The starting design is a 121-residue nanobody that sits against a largely helical face of its target, a DUF3562 domain-containing protein from Mycobacteriaceae. All structures and outcomes described here are predictions from a structural model, plausible but not verified by measurement.

Target sequence: MTGAKNNGRLTTVIALTEQQIIDQLTQRLADAHSDIEPALVAKVVYAQYARFEGLPIRDYVPLFVERNAAAELTKRTA

Starting design: EVQLVESGGGVVQPGGSLRLSCAASGFIDDFAVSYWYRQAAGIERELIASITVDGDTRYVDSVKGRFTISRDNSENTMYLQMNSLRAEDTGLYYCAAAALERGTLSFTRYWGQGTLVTVSS

A model of the two together, with the target as the first chain:
Amino acid sequence: MTGAKNNGRLTTVIALTEQQIIDQLTQRLADAHSDIEPALVAKVVYAQYARFEGLPIRDYVPLFVERNAAAELTKRTA
Amino acid sequence: EVQLVESGGGVVQPGGSLRLSCAASGFIDDFAVSYWYRQAAGIERELIASITVDGDTRYVDSVKGRFTISRDNSENTMYLQMNSLRAEDTGLYYCAAAALERGTLSFTRYWGQGTLVTVSS
Repeated sequence: MTGAKNNGRLTTVIALTEQQIIDQLTQRLADAHSDIEPALVAKVVYAQYARFEGLPIRDYVPLFVERNAAAELTKRTA
Repeated sequence: EVQLVESGGGVVQPGGSLRLSCAASGFIDDFAVSYWYRQAAGIERELIASITVDGDTRYVDSVKGRFTISRDNSENTMYLQMNSLRAEDTGLYYCAAAALERGTLSFTRYWGQGTLVTVSS
């Protein structure tokens, strides 16, 4: 989410950090998989996120994390 | 509060082995990822190995084939087995873990105090 620019003395830029984006997608996946404990959903997401540790190009990291985590969560039953 | 305590460091000759342990105050099942880092004098701390909750391991090239990261849930401990040690492996070794901050779905990284490994002839 991007805030207003150059509109006055107080310019608010609302830019999510990578961590905040990961936290948001974690919540979306937990909501979408209500049959799975939210803490377990979070662990699956962060296990996928860890695969990108140390890589220099990070623009698409959240997209891959969400897709891969969603696939893993769909494989789980009960 | 997660606390991590390393042990097993010491002085060893080149070609020798050491096993580092990292005891956790919380359950290690709650960690999404566990890490080992090392820091040589005057150099930034570097990630050398990691293990995910699913058991996937990763290593930097300089330690592949010589070091093994593992975890033992029954001992609530993770390990770094270091074989074929070299002088350049000398440094302060830290464990770290990504665990959920209490009451949230947000992970944070916790650090140990470090254990010293000296490889000298």

Numbering is sequential along each chain, not by an antibody scheme, and residues belong to the binder unless marked as the target's. In CDR3, Leu100, Leu105 and Phe107 gather around target Ala42, Ser106 hydrogen-bonds to target Asp23, and Arg109 pairs with target Glu53. CDR1 lies along target Lys43, Tyr46 and Ala50, while Arg58 of CDR2 rests against target Arg51.

## Variant 1: positions 30 and 53

In p.Asp30Glu + p.Val53Tyr, the outgoing aspartate forms a salt bridge with target Lys43, while the CDR2 valine has no steady partner. In short, binding is predicted to improve, and this becomes the working design. Tyr53 covers target Lys43, Val44 and Ala47 and hydrogen-bonds to target Arg76, and Asp56 gains a salt bridge with target Arg51. Glu30 only grazes target Lys43, but this comparison cannot separate the two substitutions.

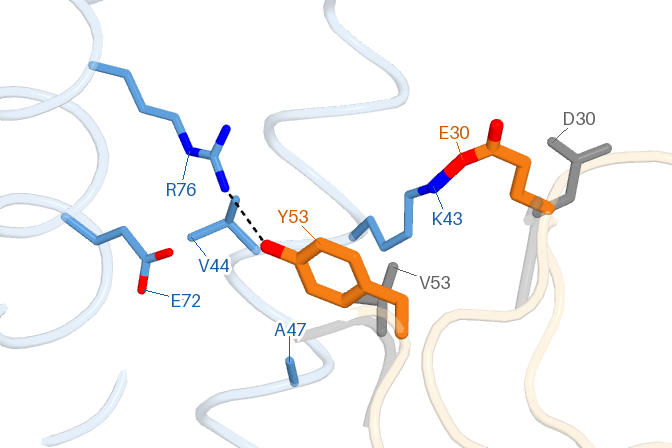
The p.Asp30Glu + p.Val53Tyr sites, with old side chains gray, new ones orange, and target Lys43, Val44, Ala47 and Arg76 blue. The close-ups each come from a single predicted structure, whose polar contacts are dashed; the text follows the consensus of the predictions, so the two can differ.

## Variant 2: position 107

The substitution p.Phe107Lys replaces a ring lying against target Ala42, Lys43 and Tyr46. Per the model, binding falls below that of the working design. Lys107 keeps only target Tyr46, which Leu100 now also touches. Lost packing and a positive charge near target Lys43 are likely causes.

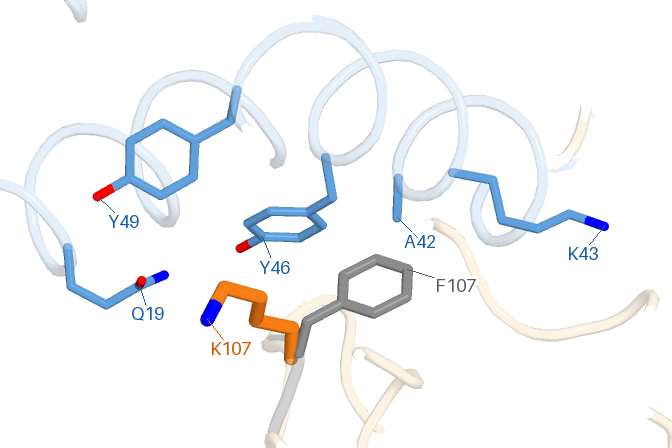
The p.Phe107Lys site with target Ala42, Lys43 and Tyr46.

## Variant 3: position 53

With p.Tyr53Val, the tyrosine spanning target Lys43, Val44, Ala47 and Arg76 reverts to valine. This variant is predicted to bind less favorably than the working design. Val53 hardly reaches target Lys43, and the Asp56 salt bridge disappears. Because Glu30 remains, this isolates a benefit of the tyrosine, probably its broader reach.

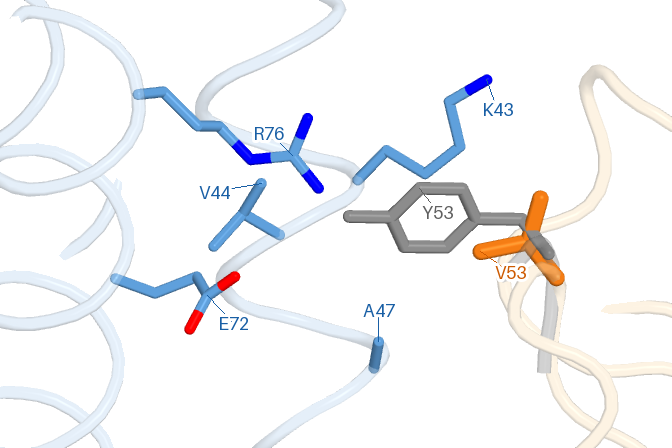
The p.Tyr53Val site with target Lys43, Val44, Ala47 and Arg76.

## Variant 4: positions 106 and 109

The pair p.Ser106Ile + p.Arg109Leu removes the hydrogen bond to target Asp23 and the salt bridge to target Glu53. Where both substitutions are made, predicted affinity slips. The binder docks differently, with Ile106 on target Arg51 and Leu109 on target Pro56, suggesting that one or both polar contacts help orient it.

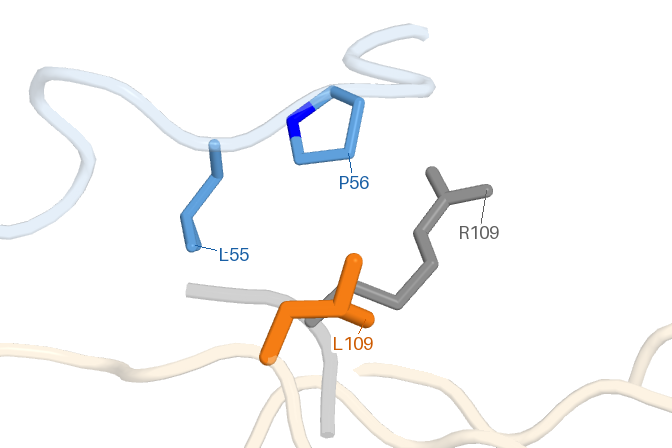
The p.Arg109Leu site with target Leu55 and Pro56, the old binder overlaid on the new pose.

## Variant 5: position 56

In CDR2, p.Asp56Leu replaces the salt-bridge partner of target Arg51. Following this change, the modelled complex is about equally stable, and Asp56 stays. Leu56 leans on the same arginine, so nonpolar contact may offset the lost charge pair.

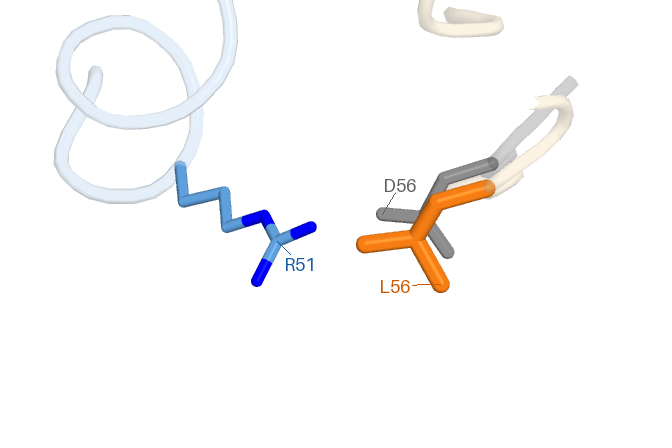
The p.Asp56Leu site with target Arg51.

## Variant 6: position 29

The substitution p.Asp29Phe alters a CDR1 residue with no persistent target contact in the working design. The bottom line is poorer predicted binding. Phe29 finds no partner either. Phe31 and Tyr35 gain contacts, while Ala32 loses target Lys43 and Tyr53 loses target Val44, hinting at an indirect shift.

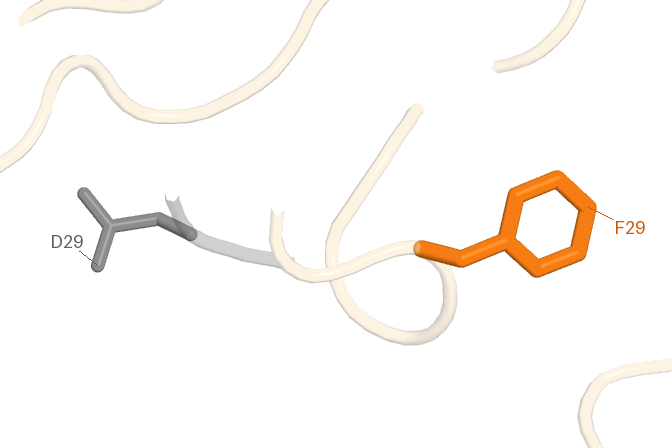
The p.Asp29Phe site, the old binder overlaid on the new pose.

## Variant 7: position 35

With p.Tyr35Arg, arginine replaces a CDR1 tyrosine that just brushes target Tyr46. In brief, predicted binding is essentially unchanged, and Tyr35 stays. Arg35 forms a salt bridge with target Glu53, which may add little because Arg109 already pairs with that charge.

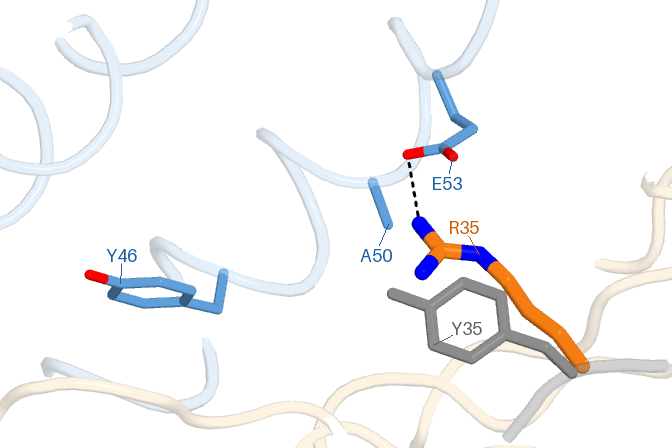
The p.Tyr35Arg site with target Tyr46, Ala50 and Glu53.

## Variant 8: position 98

In CDR3, p.Ala98Trp enlarges a residue resting on target Tyr46. Per the model, binding declines. Trp98 reaches target Gln19, Tyr46 and Tyr49, but Leu105 leaves target Thr26 and Ala42, and Ser106 loses its hydrogen bond. The bulky ring probably displaces the rest of the loop.

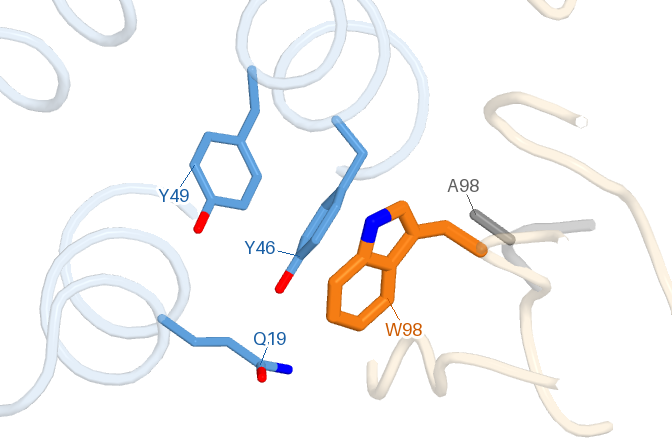
The p.Ala98Trp site with target Gln19, Tyr46 and Tyr49.

## Variant 9: positions 53 and 98

The pair p.Tyr53Asn + p.Ala98Ser replaces the ring on target Lys43, Val44 and Ala47 and the methyl group on target Tyr46. In the modelled complex, this variant binds far less favorably. No reliable arrangement emerges. Small polar groups may suit these packing sites poorly, though neither substitution can be blamed alone.

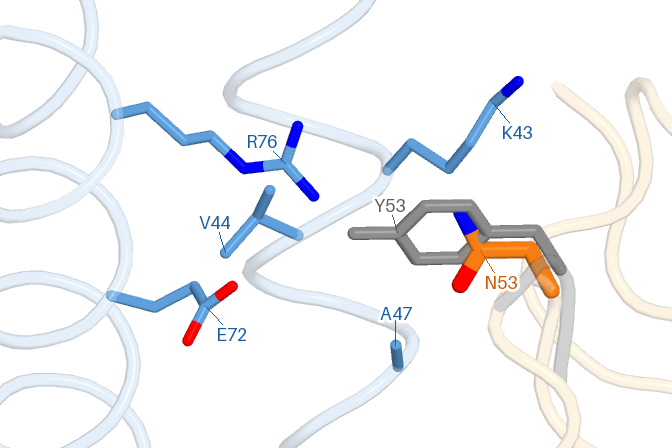
The p.Tyr53Asn site with target Lys43, Val44, Ala47 and Arg76.

## Variant 10: position 109

The substitution p.Arg109Glu reverses the charge paired with target Glu53. Here, predicted affinity drops sharply. The binder cannot be placed with confidence, plausibly because attraction has become repulsion between carboxylates.

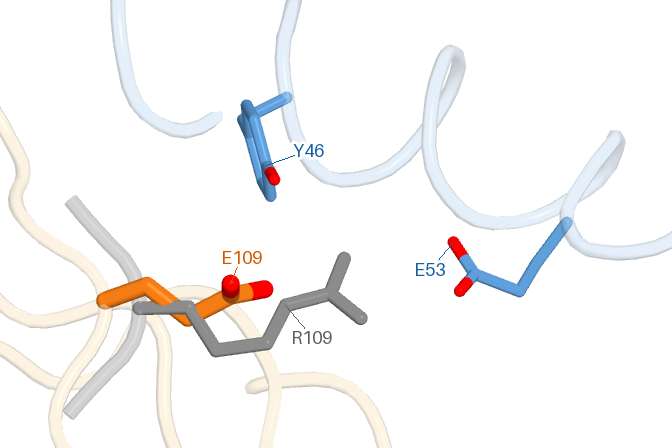
The p.Arg109Glu variant overlaid on the earlier pose, with target Tyr46 and Glu53.

## Variant 11: positions 32 and 107

In p.Ala32Asp + p.Phe107Ile, both outgoing residues touch target Lys43 and Tyr46. Following these changes, the modelled complex is far less stable. Its geometry is uncertain, but a buried charge, the loss of a flat ring, or both could be responsible.

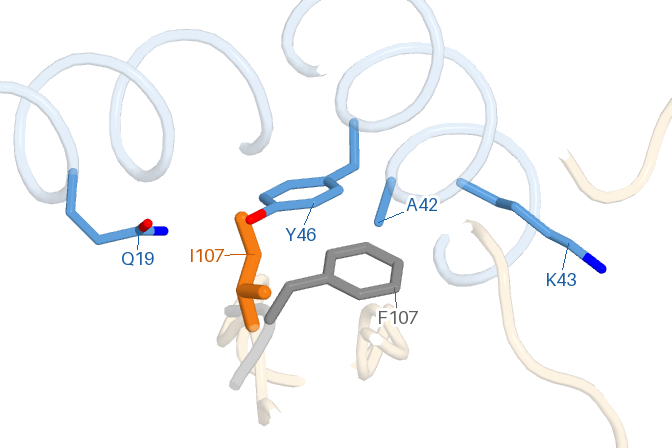
The p.Phe107Ile site overlaid on the earlier pose, with target Ala42, Lys43 and Tyr46.

## Variant 12: position 32

With p.Ala32Tyr, a large ring replaces the methyl group against target Lys43 and Tyr46. The upshot is poorer predicted binding. Tyr32 adds target Ala42, but Leu105 loses that residue, Phe107 loses target Lys43, and the Asp56 salt bridge breaks. The ring appears to crowd out existing contacts.

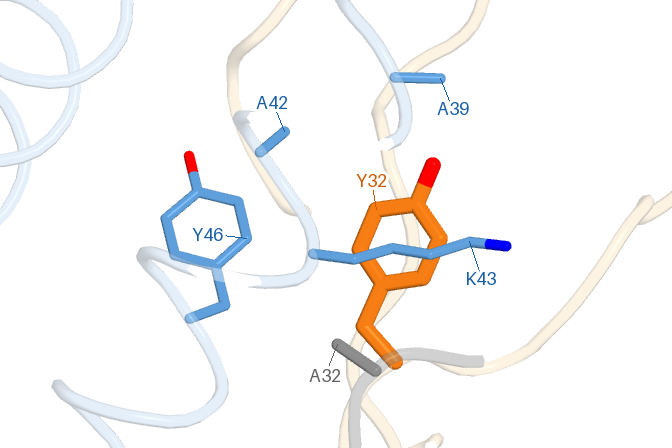
The p.Ala32Tyr site with target Ala42, Lys43 and Tyr46.

## Variant 13: position 33

The substitution p.Val33Tyr enlarges the residue seated on target Tyr46 and Ala50. In short, much worse binding is expected. The model finds no dependable placement, perhaps because tyrosine cannot fit where valine meets the helix.

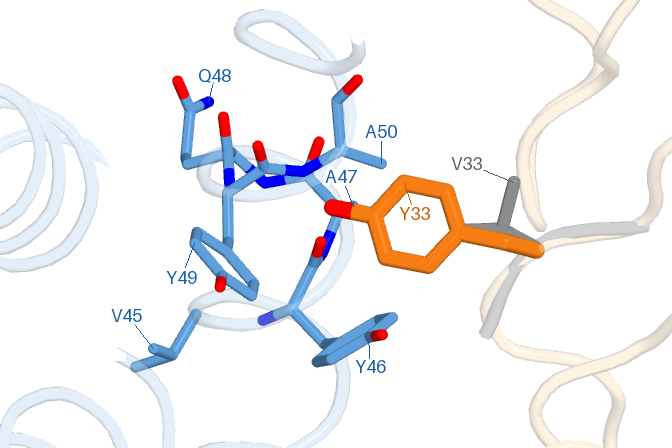
The p.Val33Tyr variant overlaid on the earlier pose, with target Tyr46 and Ala50.

## Variant 14: position 53

With p.Tyr53Phe, the ring on target Lys43, Val44 and Ala47 loses its hydroxyl, the likely hydrogen-bond partner of target Arg76. Per the model, binding rises, and this becomes the working design. Phe53 keeps that packing and adds target Leu40, while Asp54 forms a salt bridge with target Arg76. A fully nonpolar ring seems to suit this patch, leaving the arginine to a charged partner.

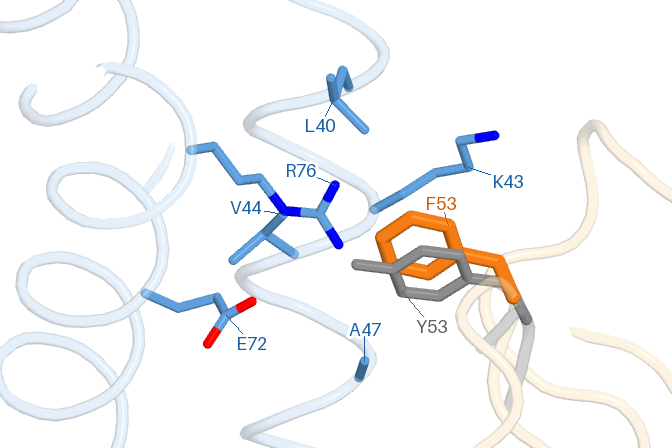
The p.Tyr53Phe site with target Leu40, Lys43, Val44, Ala47 and Arg76.

## Variant 15: position 35

The substitution p.Tyr35Trp widens a ring that skims target Tyr46 and Ala50. This variant is computed to bind about as favorably as the working design, which is retained. Trp35 settles against target Tyr46, but that contact apparently contributes little.

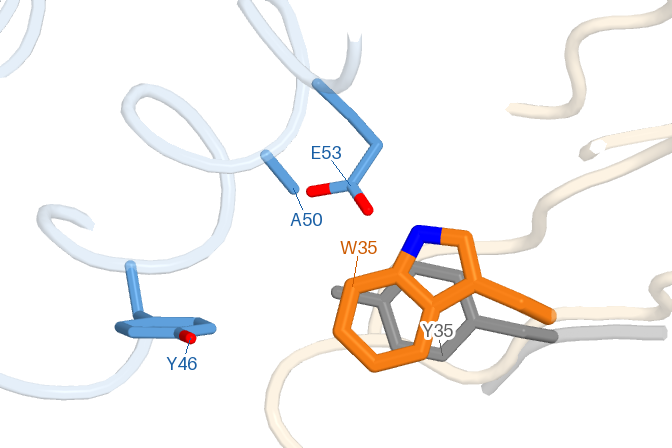
The p.Tyr35Trp site with target Tyr46, Ala50 and Glu53.

## Variant 16: positions 53 and 58

The pair p.Phe53Ile + p.Arg58Trp replaces the ring on the patch around target Val44 and an arginine touching the like-charged target Arg51. Where both are made, predicted affinity falls steeply. Ile53 retains only target Lys43, Trp58 has no lasting contact, and the Asp29 backbone loses a hydrogen bond to target Lys43. Lost packing probably outweighs any relief of repulsion.

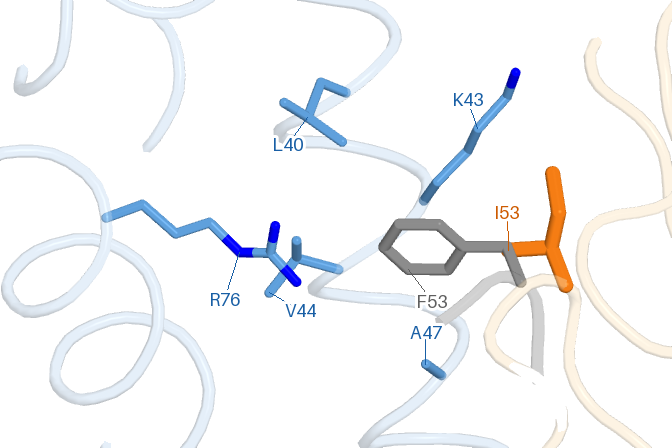
The p.Phe53Ile site with target Leu40, Lys43, Val44 and Ala47.

## Variant 17: position 53

With p.Phe53Gln, a flexible amide replaces the ring on target Leu40, Lys43, Val44 and Ala47. Following this change, the computed complex is far less stable. Gln53 scarcely meets target Lys43, and the Asp29 backbone bond is again lost, consistent with a need for broad nonpolar surface here.

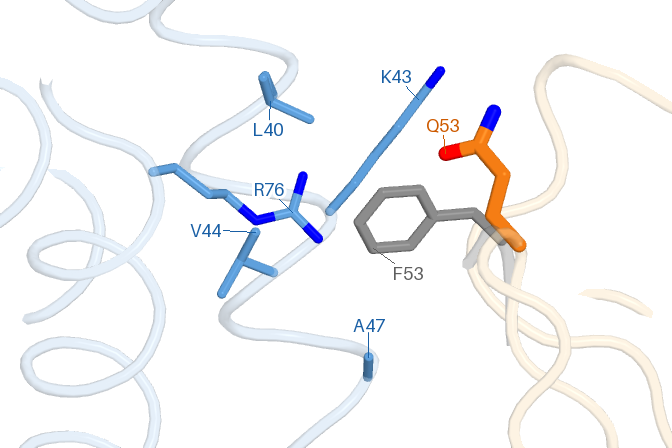
The p.Phe53Gln site with target Leu40, Lys43, Val44 and Ala47.

## Variant 18: position 31

In CDR1, p.Phe31Ile replaces a ring in marginal contact with target Lys43. The bottom line is improved predicted binding, and the substitution joins the working design. Ile31 touches the target just as lightly, so the contacts do not explain the gain.

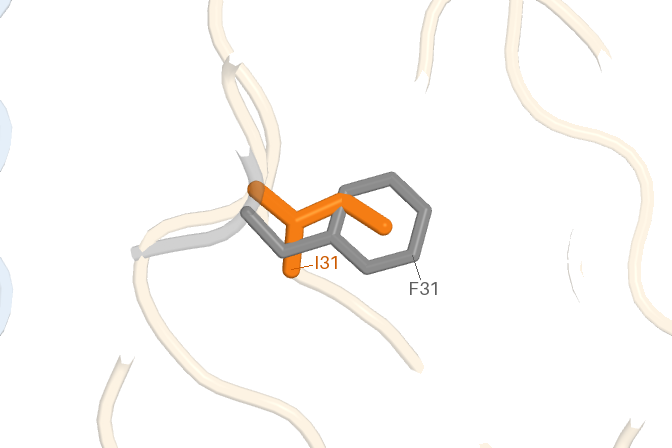
A close-up of the p.Phe31Ile site.

## Variant 19: positions 98 and 101

The pair p.Ala98Arg + p.Glu101Phe changes the alanine on target Tyr46 and a CDR3 glutamate without a steady partner. In brief, binding is predicted to worsen. Arg98 contacts target Tyr46 and Tyr49 and hydrogen-bonds to target Gln19, while Phe101 remains unengaged. Asp29, Val33 and Leu100 lose contacts, possibly through crowding at position 98, although neither substitution is isolated.

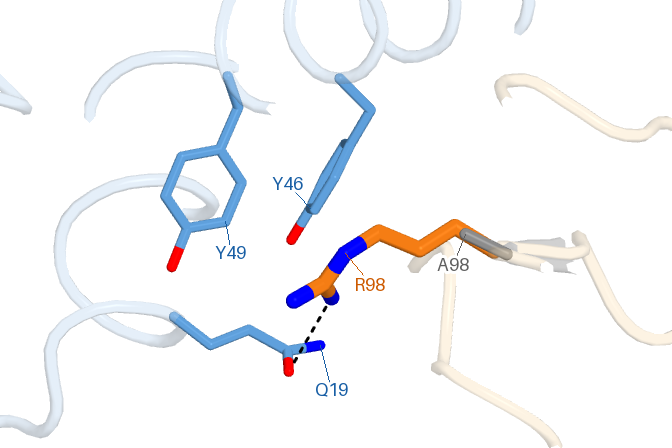
The p.Ala98Arg site with target Gln19, Tyr46 and Tyr49.

## The resulting design and the target's preferences

The best design overall carries p.Asp30Glu + p.Phe31Ile + p.Val53Phe. It is predicted to bind far better than the start, with moderate confidence in the modelled interface.

Final design: EVQLVESGGGVVQPGGSLRLSCAASGFIDEIAVSYWYRQAAGIERELIASITFDGDTRYVDSVKGRFTISRDNSENTMYLQMNSLRAEDTGLYYCAAAALERGTLSFTRYWGQGTLVTVSS

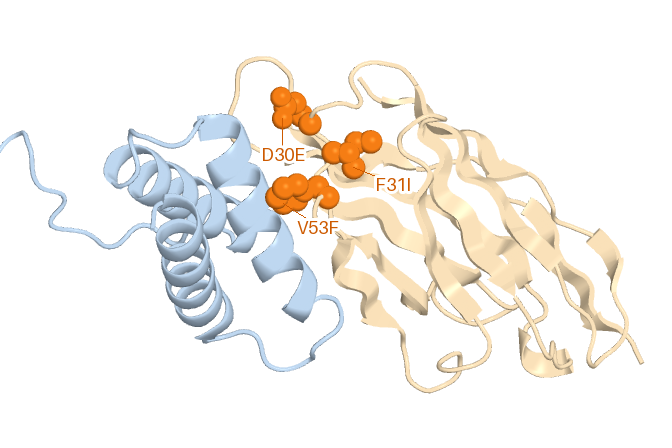
The whole final complex, with the target pale blue, the binder pale orange, and side chains that differ from the start as orange spheres.

The predictions favor a binder that covers the target helix from Ala39 to Ala50 with closely fitted nonpolar side chains. Aromatic rings at positions 53 and 107 appear to carry this interface, with phenylalanine the best residue tried at each. Ala32, Val33 and Ala98, which surround target Tyr46, are best kept small, leaving room for Leu100 and Leu105 on target Ala42.

Around this core, the predictions favor arginine at 109 opposite target Glu53 and, for unclear reasons, isoleucine at 31. The best design also pairs Asp54 with target Arg76 and Ser106 with target Asp23, though neither is tested alone. Positions 35 and 56 tolerate the substitutions tried without benefit. The model disfavors a negative charge at 109, non-aromatic residues at 53 or 107, and added bulk at 32, 33 or 98, where new contacts can cost established ones.